User: The target is a VOC family protein from Gilvimarinus, possibly one domain of it, and the binder is a nanobody, numbered sequentially along its chain.
Target: MQSLTPYVFYNGDCRAAFEFYRDILQTPIDAIMTYGEAPGGSPVADDYKNKIMHASMKIGASTLMASDAPPGNYQKPQGVSICLQTDTAAEAETLYGALSAGGDIQMPIEKTFWAERFGAFTDKFGIKWMINCDPVE
Starting nanobody: QVQLQESGGGLVQPGGSLRLSCAASGTLSSIPWLGWYRQAPGKERELVASITIVLWTFYAESVEGRFTISRDNVKNTLYLQMNSLKPEDTAMYYCRDIKGTSWGQGTQVTVSS

Folding the sequences together gives this model.
């Protein structure tokens, strides 16, 4: 086994989501491919051909992969969160504030008994996140 | 680049079935989008079936309900199960990485009248 890689689905806004994460996390989008790029014809209607069949980006030592679900296949993610482990309280607060913008807050970022900072939210694209910073000794 | 080799073609009567195989020289499971194309004489190649890394499948209208694409990442093989074959399905069939730049030799499927 080499790694664990989350794969997430969007309802047509995968490109916007990855550009949002690229700018906040300051990491490039490694791959991005649309449904319309298939030689010999697109497998989707014209209004969906520019949507993302597959995208990837590195986040720290991990990779995030995603697509726009084909029409009629999208299900809002439930019961899963992506946790960002951060090095400092300042980093945790910065990422929390930026990634949660326009989304829904589950736990405001704050110091807890297990973490120097912890917060939880759903971003404006429907992906659930946690931000954690371990205690400083 | 992963090299792909087609096999399983042949001569079959209308209404018959064939299963095409596509063996890979490298790791198939990392390829985001795989497909089967076909080319009848004098026609351009057309995408007849494709499958994503997360197993969503897409089919041309002319084969939907009759053809099934699948990938077996353990055997490192892509398949096309073709049922209820028609003379119109007669073509050279090719598998490929949708993003790829080359074609294999293909495997001939002939549906006799």
């Amino acid at each position: 086994m080499q790694s664990l890689t989350p794969y997430v689905f969007y309802n047509g806004d995968c490109r916007a989501a990855f550009e949002f994460y690229r700018d906040i996390l300051q990491t490039p989008i490694d791959a991005i491919m649309t449904y319309g790029e298939a030689p010999g014809g697109s497998p989707v209607a014209d209004d969906y051909k520019n949507k993302i069949m597959h995208a990837s980006m590195k986040i720290g030592a991990s990779t995030l992969m995603a697509s726009d679900a084909p029409p009629g296949n999208y299900q809002k993610p439930q019961g899963v969160s992506i946790c960002l482990q951060t090095d400092t309280a300042a980093e945790a607060e910065t990422l929390y504030g930026a990634l949660s913008a326009g989304g829904d807050i589950q736990m405001p970022i704050e110091k807890t008994f297990w973490a120097e900072r912890f917060g939880a939210f759903t971003d404006k694209f429907g992906i659930k996140w946690m931000i954690n910073c371990d205690p400083v000794e | 680049q992963v090299q792909l080799q087609e096999s399983g073609g042949g001569l079959v009567q209308p209404g018959g079935s064939l299963r095409l195989s596509c063996a890979a020289s490298g790791t198939l499971s990392s390829i985001p989008w795989l497909g089967w194309y076909r080319q009848a004489p004098g026609k351009e190649r057309e995408l007849v079936a494709s499958i994503t890394i997360v197993l969503w499948t897409f089919y041309a209208e002319s084969v939907e309900g009759r053809f099934t694409i699948s990938r077996d990442n353990v055997k490192n093989t892509l398949y096309l199960q073709m049922n209820s074959l028609k003379p119109e399905d007669t073509a050279m069939y090719y598998c490929r990485d949708i993003k790829g730049t080359s074609w294999g030799q293909g495997t001939q499927v002939t549906v006799s009248s």
Where is the site?

Advisor: It spans the target's strand residues Y7, F9, M33, M53 and H54, helical Y35, and loops around P39, P43 and P70. Every structure and outcome here comes from computation, not from an assay.

User: Is binding diminished in the V54P/W56F mutant?

Advisor: No, it is predicted to be undiminished, and the start remains the running best. In CDR2, proline meets the target's Y7 and F9 as valine does. The smaller ring at 56 keeps the target's F9 and P70, trading D68 and A69 for N73.

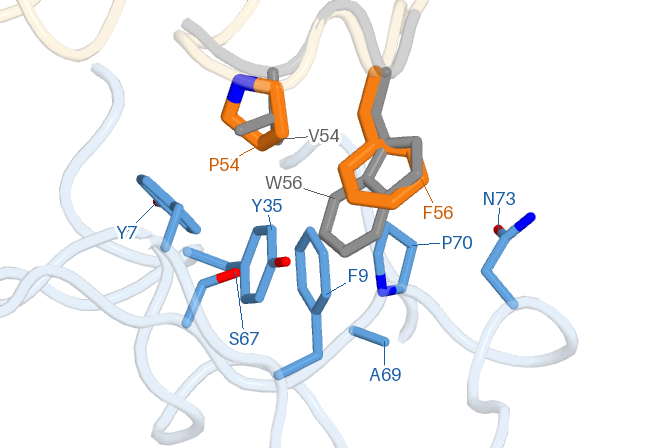
V54P/W56F near target Y7, F9 and P70, with old side chains gray, new ones orange and target residues blue. Only one of the repeated predictions is pictured each time, with dashes for its possible hydrogen bonds; the text follows the consensus of the predictions, so the two can differ.

User: Does W33R/T52Y/R96S favour binding or disfavour it?

Advisor: It strongly disfavours predicted binding, leaving no reliable pose. CDR1's W33 ordinarily lies against the target's Y35, A38, P43 and M53, a largely nonpolar patch that probably suits arginine poorly. Tyrosine may also crowd the target's M53, which binder T52 touches, while CDR3's R96 only grazes target P39.

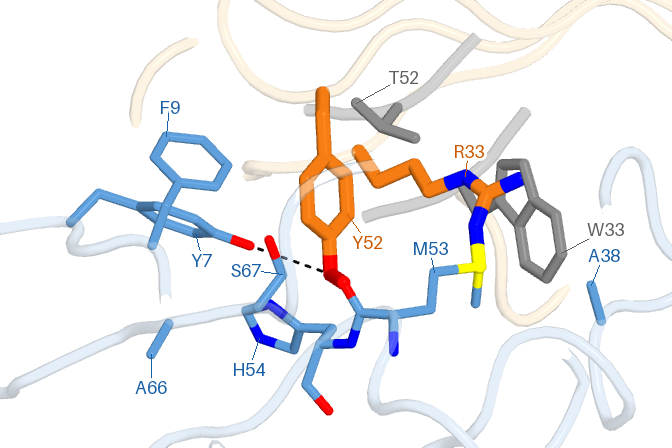
W33R/T52Y near target A38, M53 and H54.

User: Is W33I/I53M worth synthesizing for tighter binding?

Advisor: No, it is predicted to bind worse, and its placement is uncertain. Binder I53 touches the target's Y7, and methionine stays hydrophobic, whereas isoleucine at 33 gives up tryptophan's broad face. I suspect the latter, without proof.

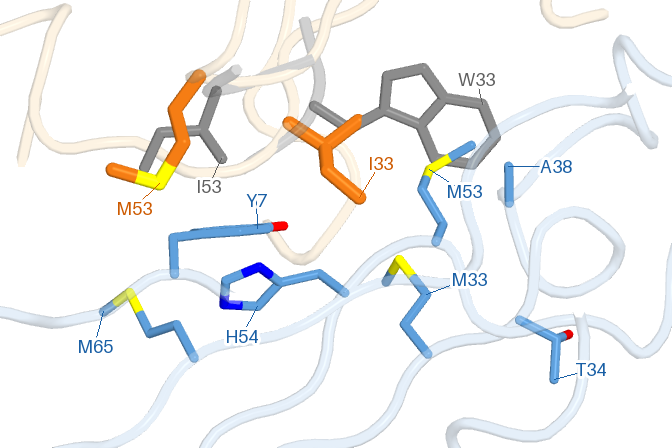
W33I/I53M near target Y7, A38 and M53.

User: Does L55G/W56F weaken binding?

Advisor: No, predicted binding looks unaffected, so neither is kept. CDR2 position 55 has no lasting target contact as leucine or glycine, and binder F56 again meets the target's F9, P70 and N73.

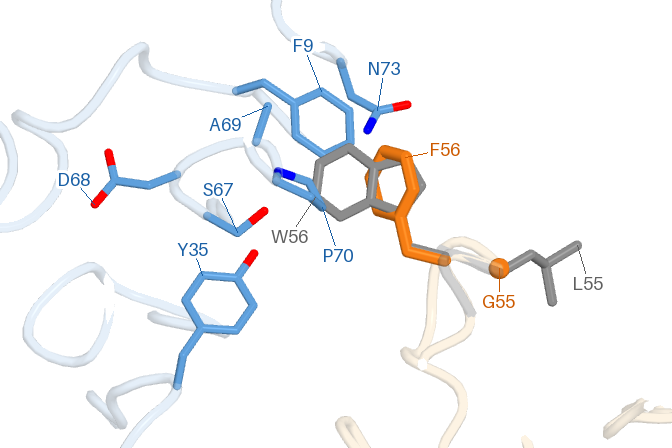
L55G/W56F near target F9, P70 and N73.

User: Suppose I introduce W33F/W56R. What happens?

Advisor: Predicted binding decreases sharply, with no dependable pose. The ring at binder 33 shrinks, and a charged chain replaces the tryptophan against the target's F9 and P70. Either could undo nonpolar packing.

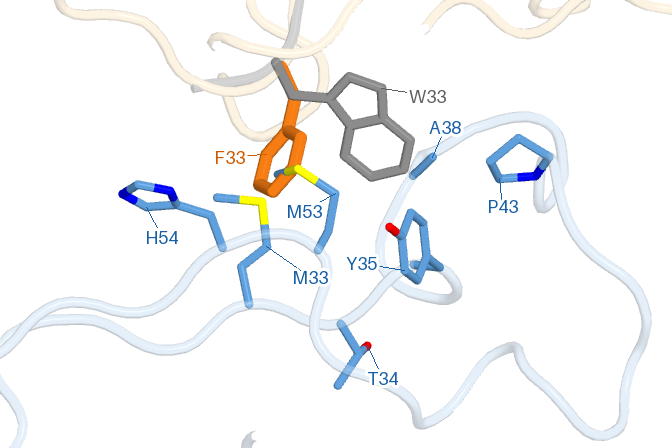
W33F, laid onto the earlier design's pose, near target Y35, P43 and M53.

User: Would V54I/W56S/I98K bind any differently from the running best?

Advisor: Yes, far more weakly in the prediction, which cannot place it with confidence. Isoleucine enlarges binder 54 beside the target's Y7, serine removes the ring against target F9, and lysine puts charge where CDR3's I98 touches target A38. Their effects are inseparable here.

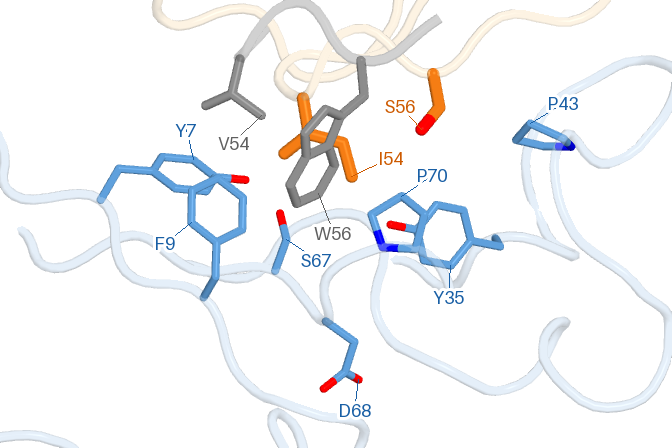
V54I/W56S near target Y7, F9 and P70.

User: Is binding diminished with V54E/I98S?

Advisor: Yes, greatly diminished by prediction, with no settled pose. Both substitutions make hydrophobic contacts polar, one facing the target's Y7 and F9, the other its A38. Burying glutamate against aromatic rings is probably costly.

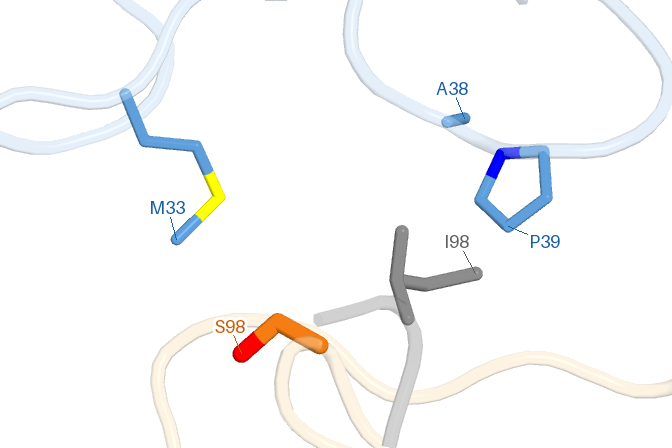
I98S, laid onto the earlier design's pose, near target M33, A38 and P39.

User: Does F58L/R96N favour binding or disfavour it?

Advisor: The prediction disfavours it heavily and offers no trustworthy pose. CDR2's F58 nestles among the target's Y35, P43, V44 and P70, which leucine may fill poorly. Binder R96 has little contact to lose, though its substitution could contribute.

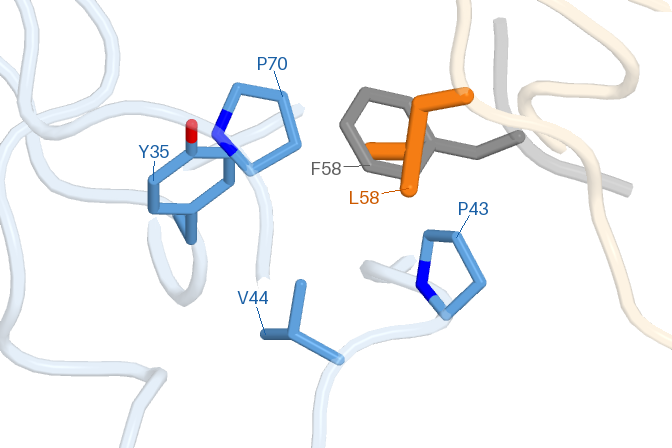
F58L among target Y35, P43, V44 and P70.

User: Is I53M/L55G/W56F worth synthesizing?

Advisor: Yes, likely worth it: predicted binding improves, making this the running best. Binder M53 keeps the target's Y7 and also reaches its M65. Since L55G/W56F alone changes little, the gain points to methionine, whose longer, flexible chain apparently extends the hydrophobic contact.

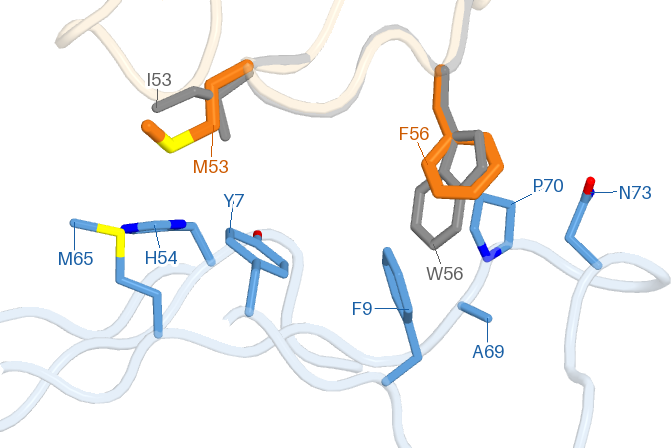
I53M/W56F near target Y7, F9, M65 and P70.

User: Does adding V54P/K99S weaken binding?

Advisor: No, it strengthens predicted binding, and both carry forward. Proline keeps the target's Y7 and F9, and binder M53 now also touches target H54. In CDR3, serine retains target M33 but loses lysine's salt bridge to target E37, and a backbone hydrogen bond between binder L47 and target G40 disappears. Proline may brace CDR2, but neither substitution is isolated.

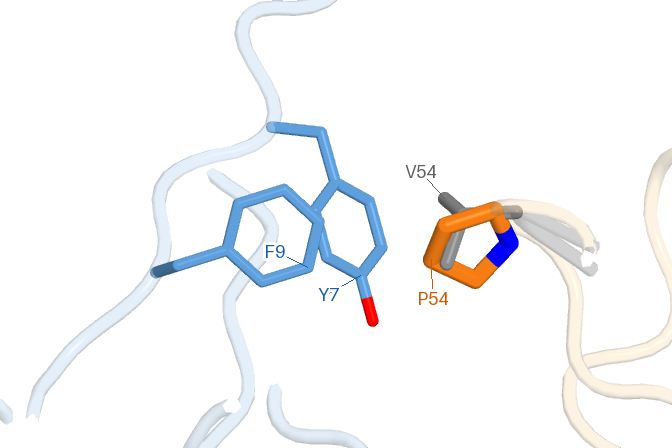
V54P beside target Y7 and F9.

User: What happens with M53I/I98V/S99K?

Advisor: Predicted binding decreases steeply. Isoleucine at binder 53 keeps the target's Y7 but loses H54 and M65, consistent with reach mattering there. Binder V98 and K99 still touch target A38 and M33 respectively, and the backbone bond to target G40 returns without rescuing the mutant.

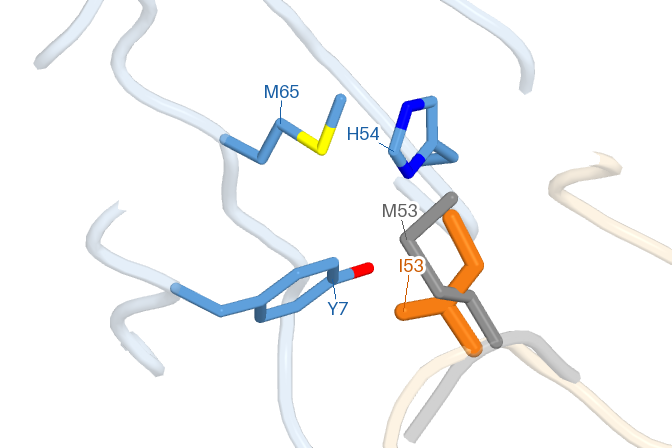
M53I near target Y7, H54 and M65.

User: Would P32R/W33K bind any differently from the running best?

Advisor: Yes, it is expected to bind much more weakly, and no clear pose emerges. Flexible, positive side chains replace CDR1's proline against the target's H54 and its tryptophan, which now also touches target M33. They probably cannot reproduce that ring packing.

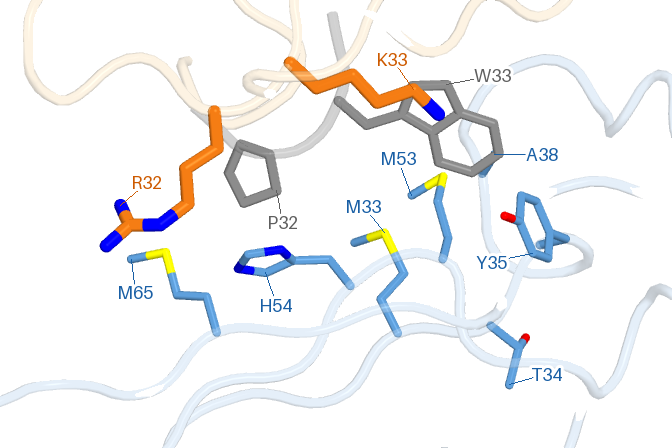
P32R/W33K near target M33, Y35, M53 and H54.

User: Is binding diminished with R96F/T101D?

Advisor: No, predicted binding is enhanced, and this becomes the running best. Binder F96 rests against the target's P39, which arginine only brushes, and aromatic rings pair well with proline. Binder S99 largely leaves target M33. CDR3 position 101 makes no consistent contact either way, though an indirect contribution remains possible.

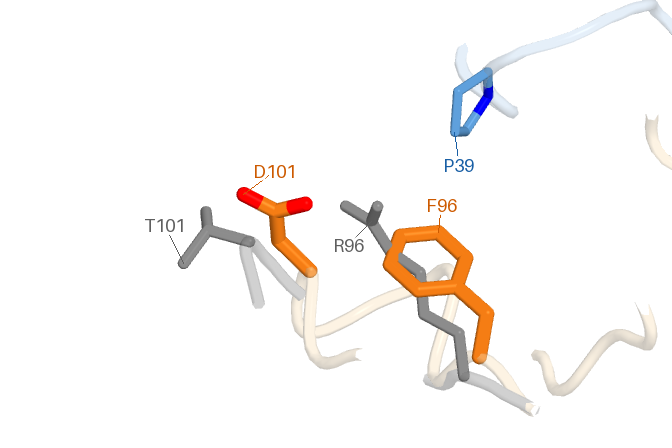
R96F/T101D with target P39.

User: Does P32L/P54I/F96Y favour binding or disfavour it?

Advisor: It markedly disfavours predicted binding. Each new residue keeps its target partners: H54 for leucine, Y7 and F9 for isoleucine, P39 for tyrosine. Binder M53 loses target M65, while binder F58 gains target V44. Removing the prolines may loosen the loops, but the contacts hardly explain so large a drop.

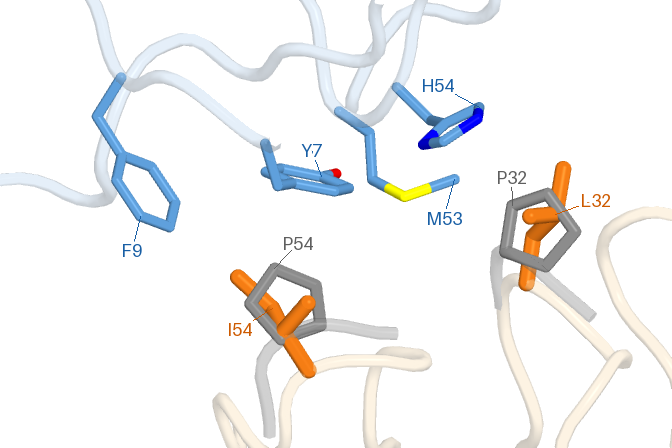
P32L/P54I near target Y7, F9 and H54.

User: Is F56L/S99R worth synthesizing?

Advisor: No, it is predicted to bind far worse, with no convincing pose. Leucine removes the binder's aromatic face from the target's F9, P70 and N73, suggesting that hydrophobicity alone is insufficient. Arginine also adds bulk and charge near target M33.

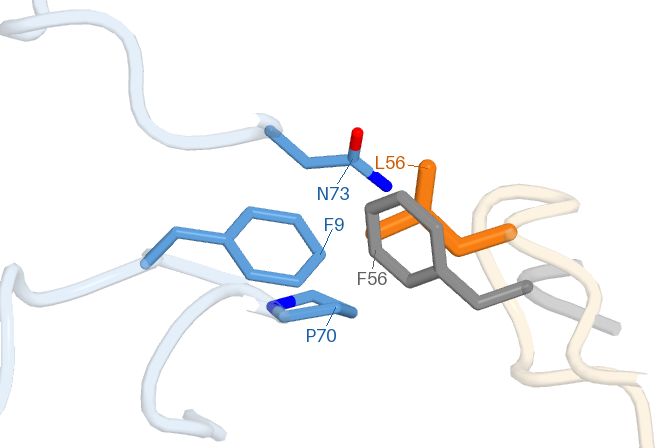
F56L near target F9, P70 and N73.

User: Does W33Y/P54I/F56T weaken binding?

Advisor: Yes, severely in the prediction, and the pose is unresolved. Tyrosine offers less surface than tryptophan to the patch around the target's Y35, while isoleucine and threonine replace the rings beside its F9. Any of these could be responsible.

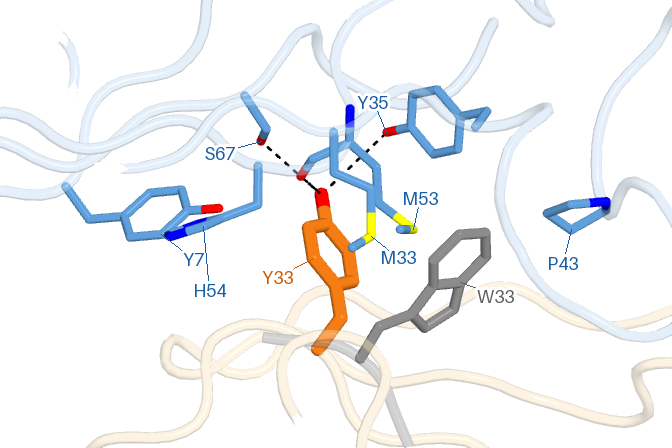
W33Y near target M33, Y35, P43 and M53.

User: And if I introduce P54S/F96Y?

Advisor: Predicted binding decreases greatly. Serine still meets the target's Y7 and F9, and tyrosine its P39, but binder W33 loses target M33 and P43, and binder I98 loses target A38. Binder L47 and W103 pick up target P43 and P39 respectively, suggesting that the nanobody shifts into a poorer fit.

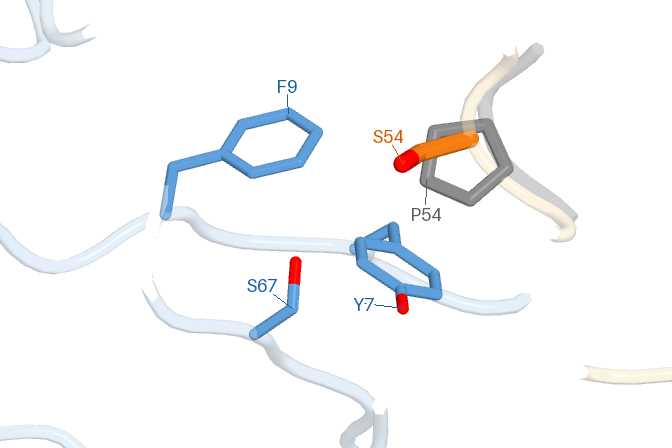
P54S near target Y7, F9 and S67.

User: Would F56Y/F96L/S99E bind any differently from the running best?

Advisor: Yes, more weakly, by prediction. Binder Y56 keeps phenylalanine's partners and E99 touches the target's M33, but L96 no longer holds target P39. That lost contact is a plausible cause, although the added hydroxyl or charge may matter.

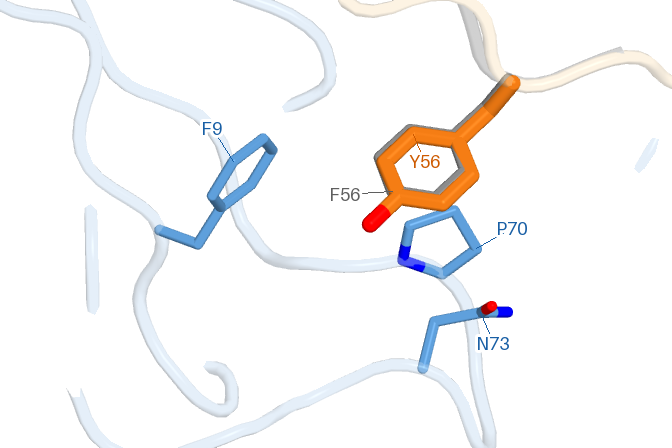
F56Y near target F9, P70 and N73.

User: Which design is best overall?

Advisor: The one carrying I53M/V54P/L55G/W56F/R96F/K99S/T101D, which has a confidently modelled interface and is predicted to bind far better than the start.
Final nanobody: QVQLQESGGGLVQPGGSLRLSCAASGTLSSIPWLGWYRQAPGKERELVASITMPGFTFYAESVEGRFTISRDNVKNTLYLQMNSLKPEDTAMYYCFDISGDSWGQGTQVTVSS

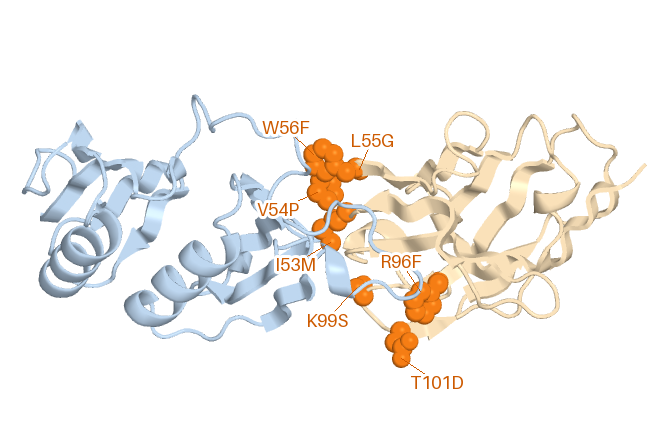
The whole final complex, target pale blue and binder pale orange, with side chains that differ from the start as orange spheres.

User: What does this target want from a binder?

Advisor: The predictions favour rings and hydrophobic side chains. In CDR1, they favour P32 against the target's H54 and W33 across its M33, Y35, A38, P43 and M53. In CDR2, they favour a long methionine at 53 reaching target Y7, H54 and M65, compact proline or valine at 54, phenylalanine or tryptophan at 56 against target F9 and P70, and F58 among target Y35, P43 and P70. Binder F96 and I98 cover target P39 and A38, while framework Y37 hydrogen-bonds to the backbone of target P39.

Binder 55 tolerates glycine, and the salt bridge from binder 99 appears dispensable. Though drawn from combined substitutions, the predictions argue against replacing binder W33, removing the aromatic rings at 56, 58 or 96, using tyrosine at 96, or putting charged or small polar side chains on the nonpolar contacts.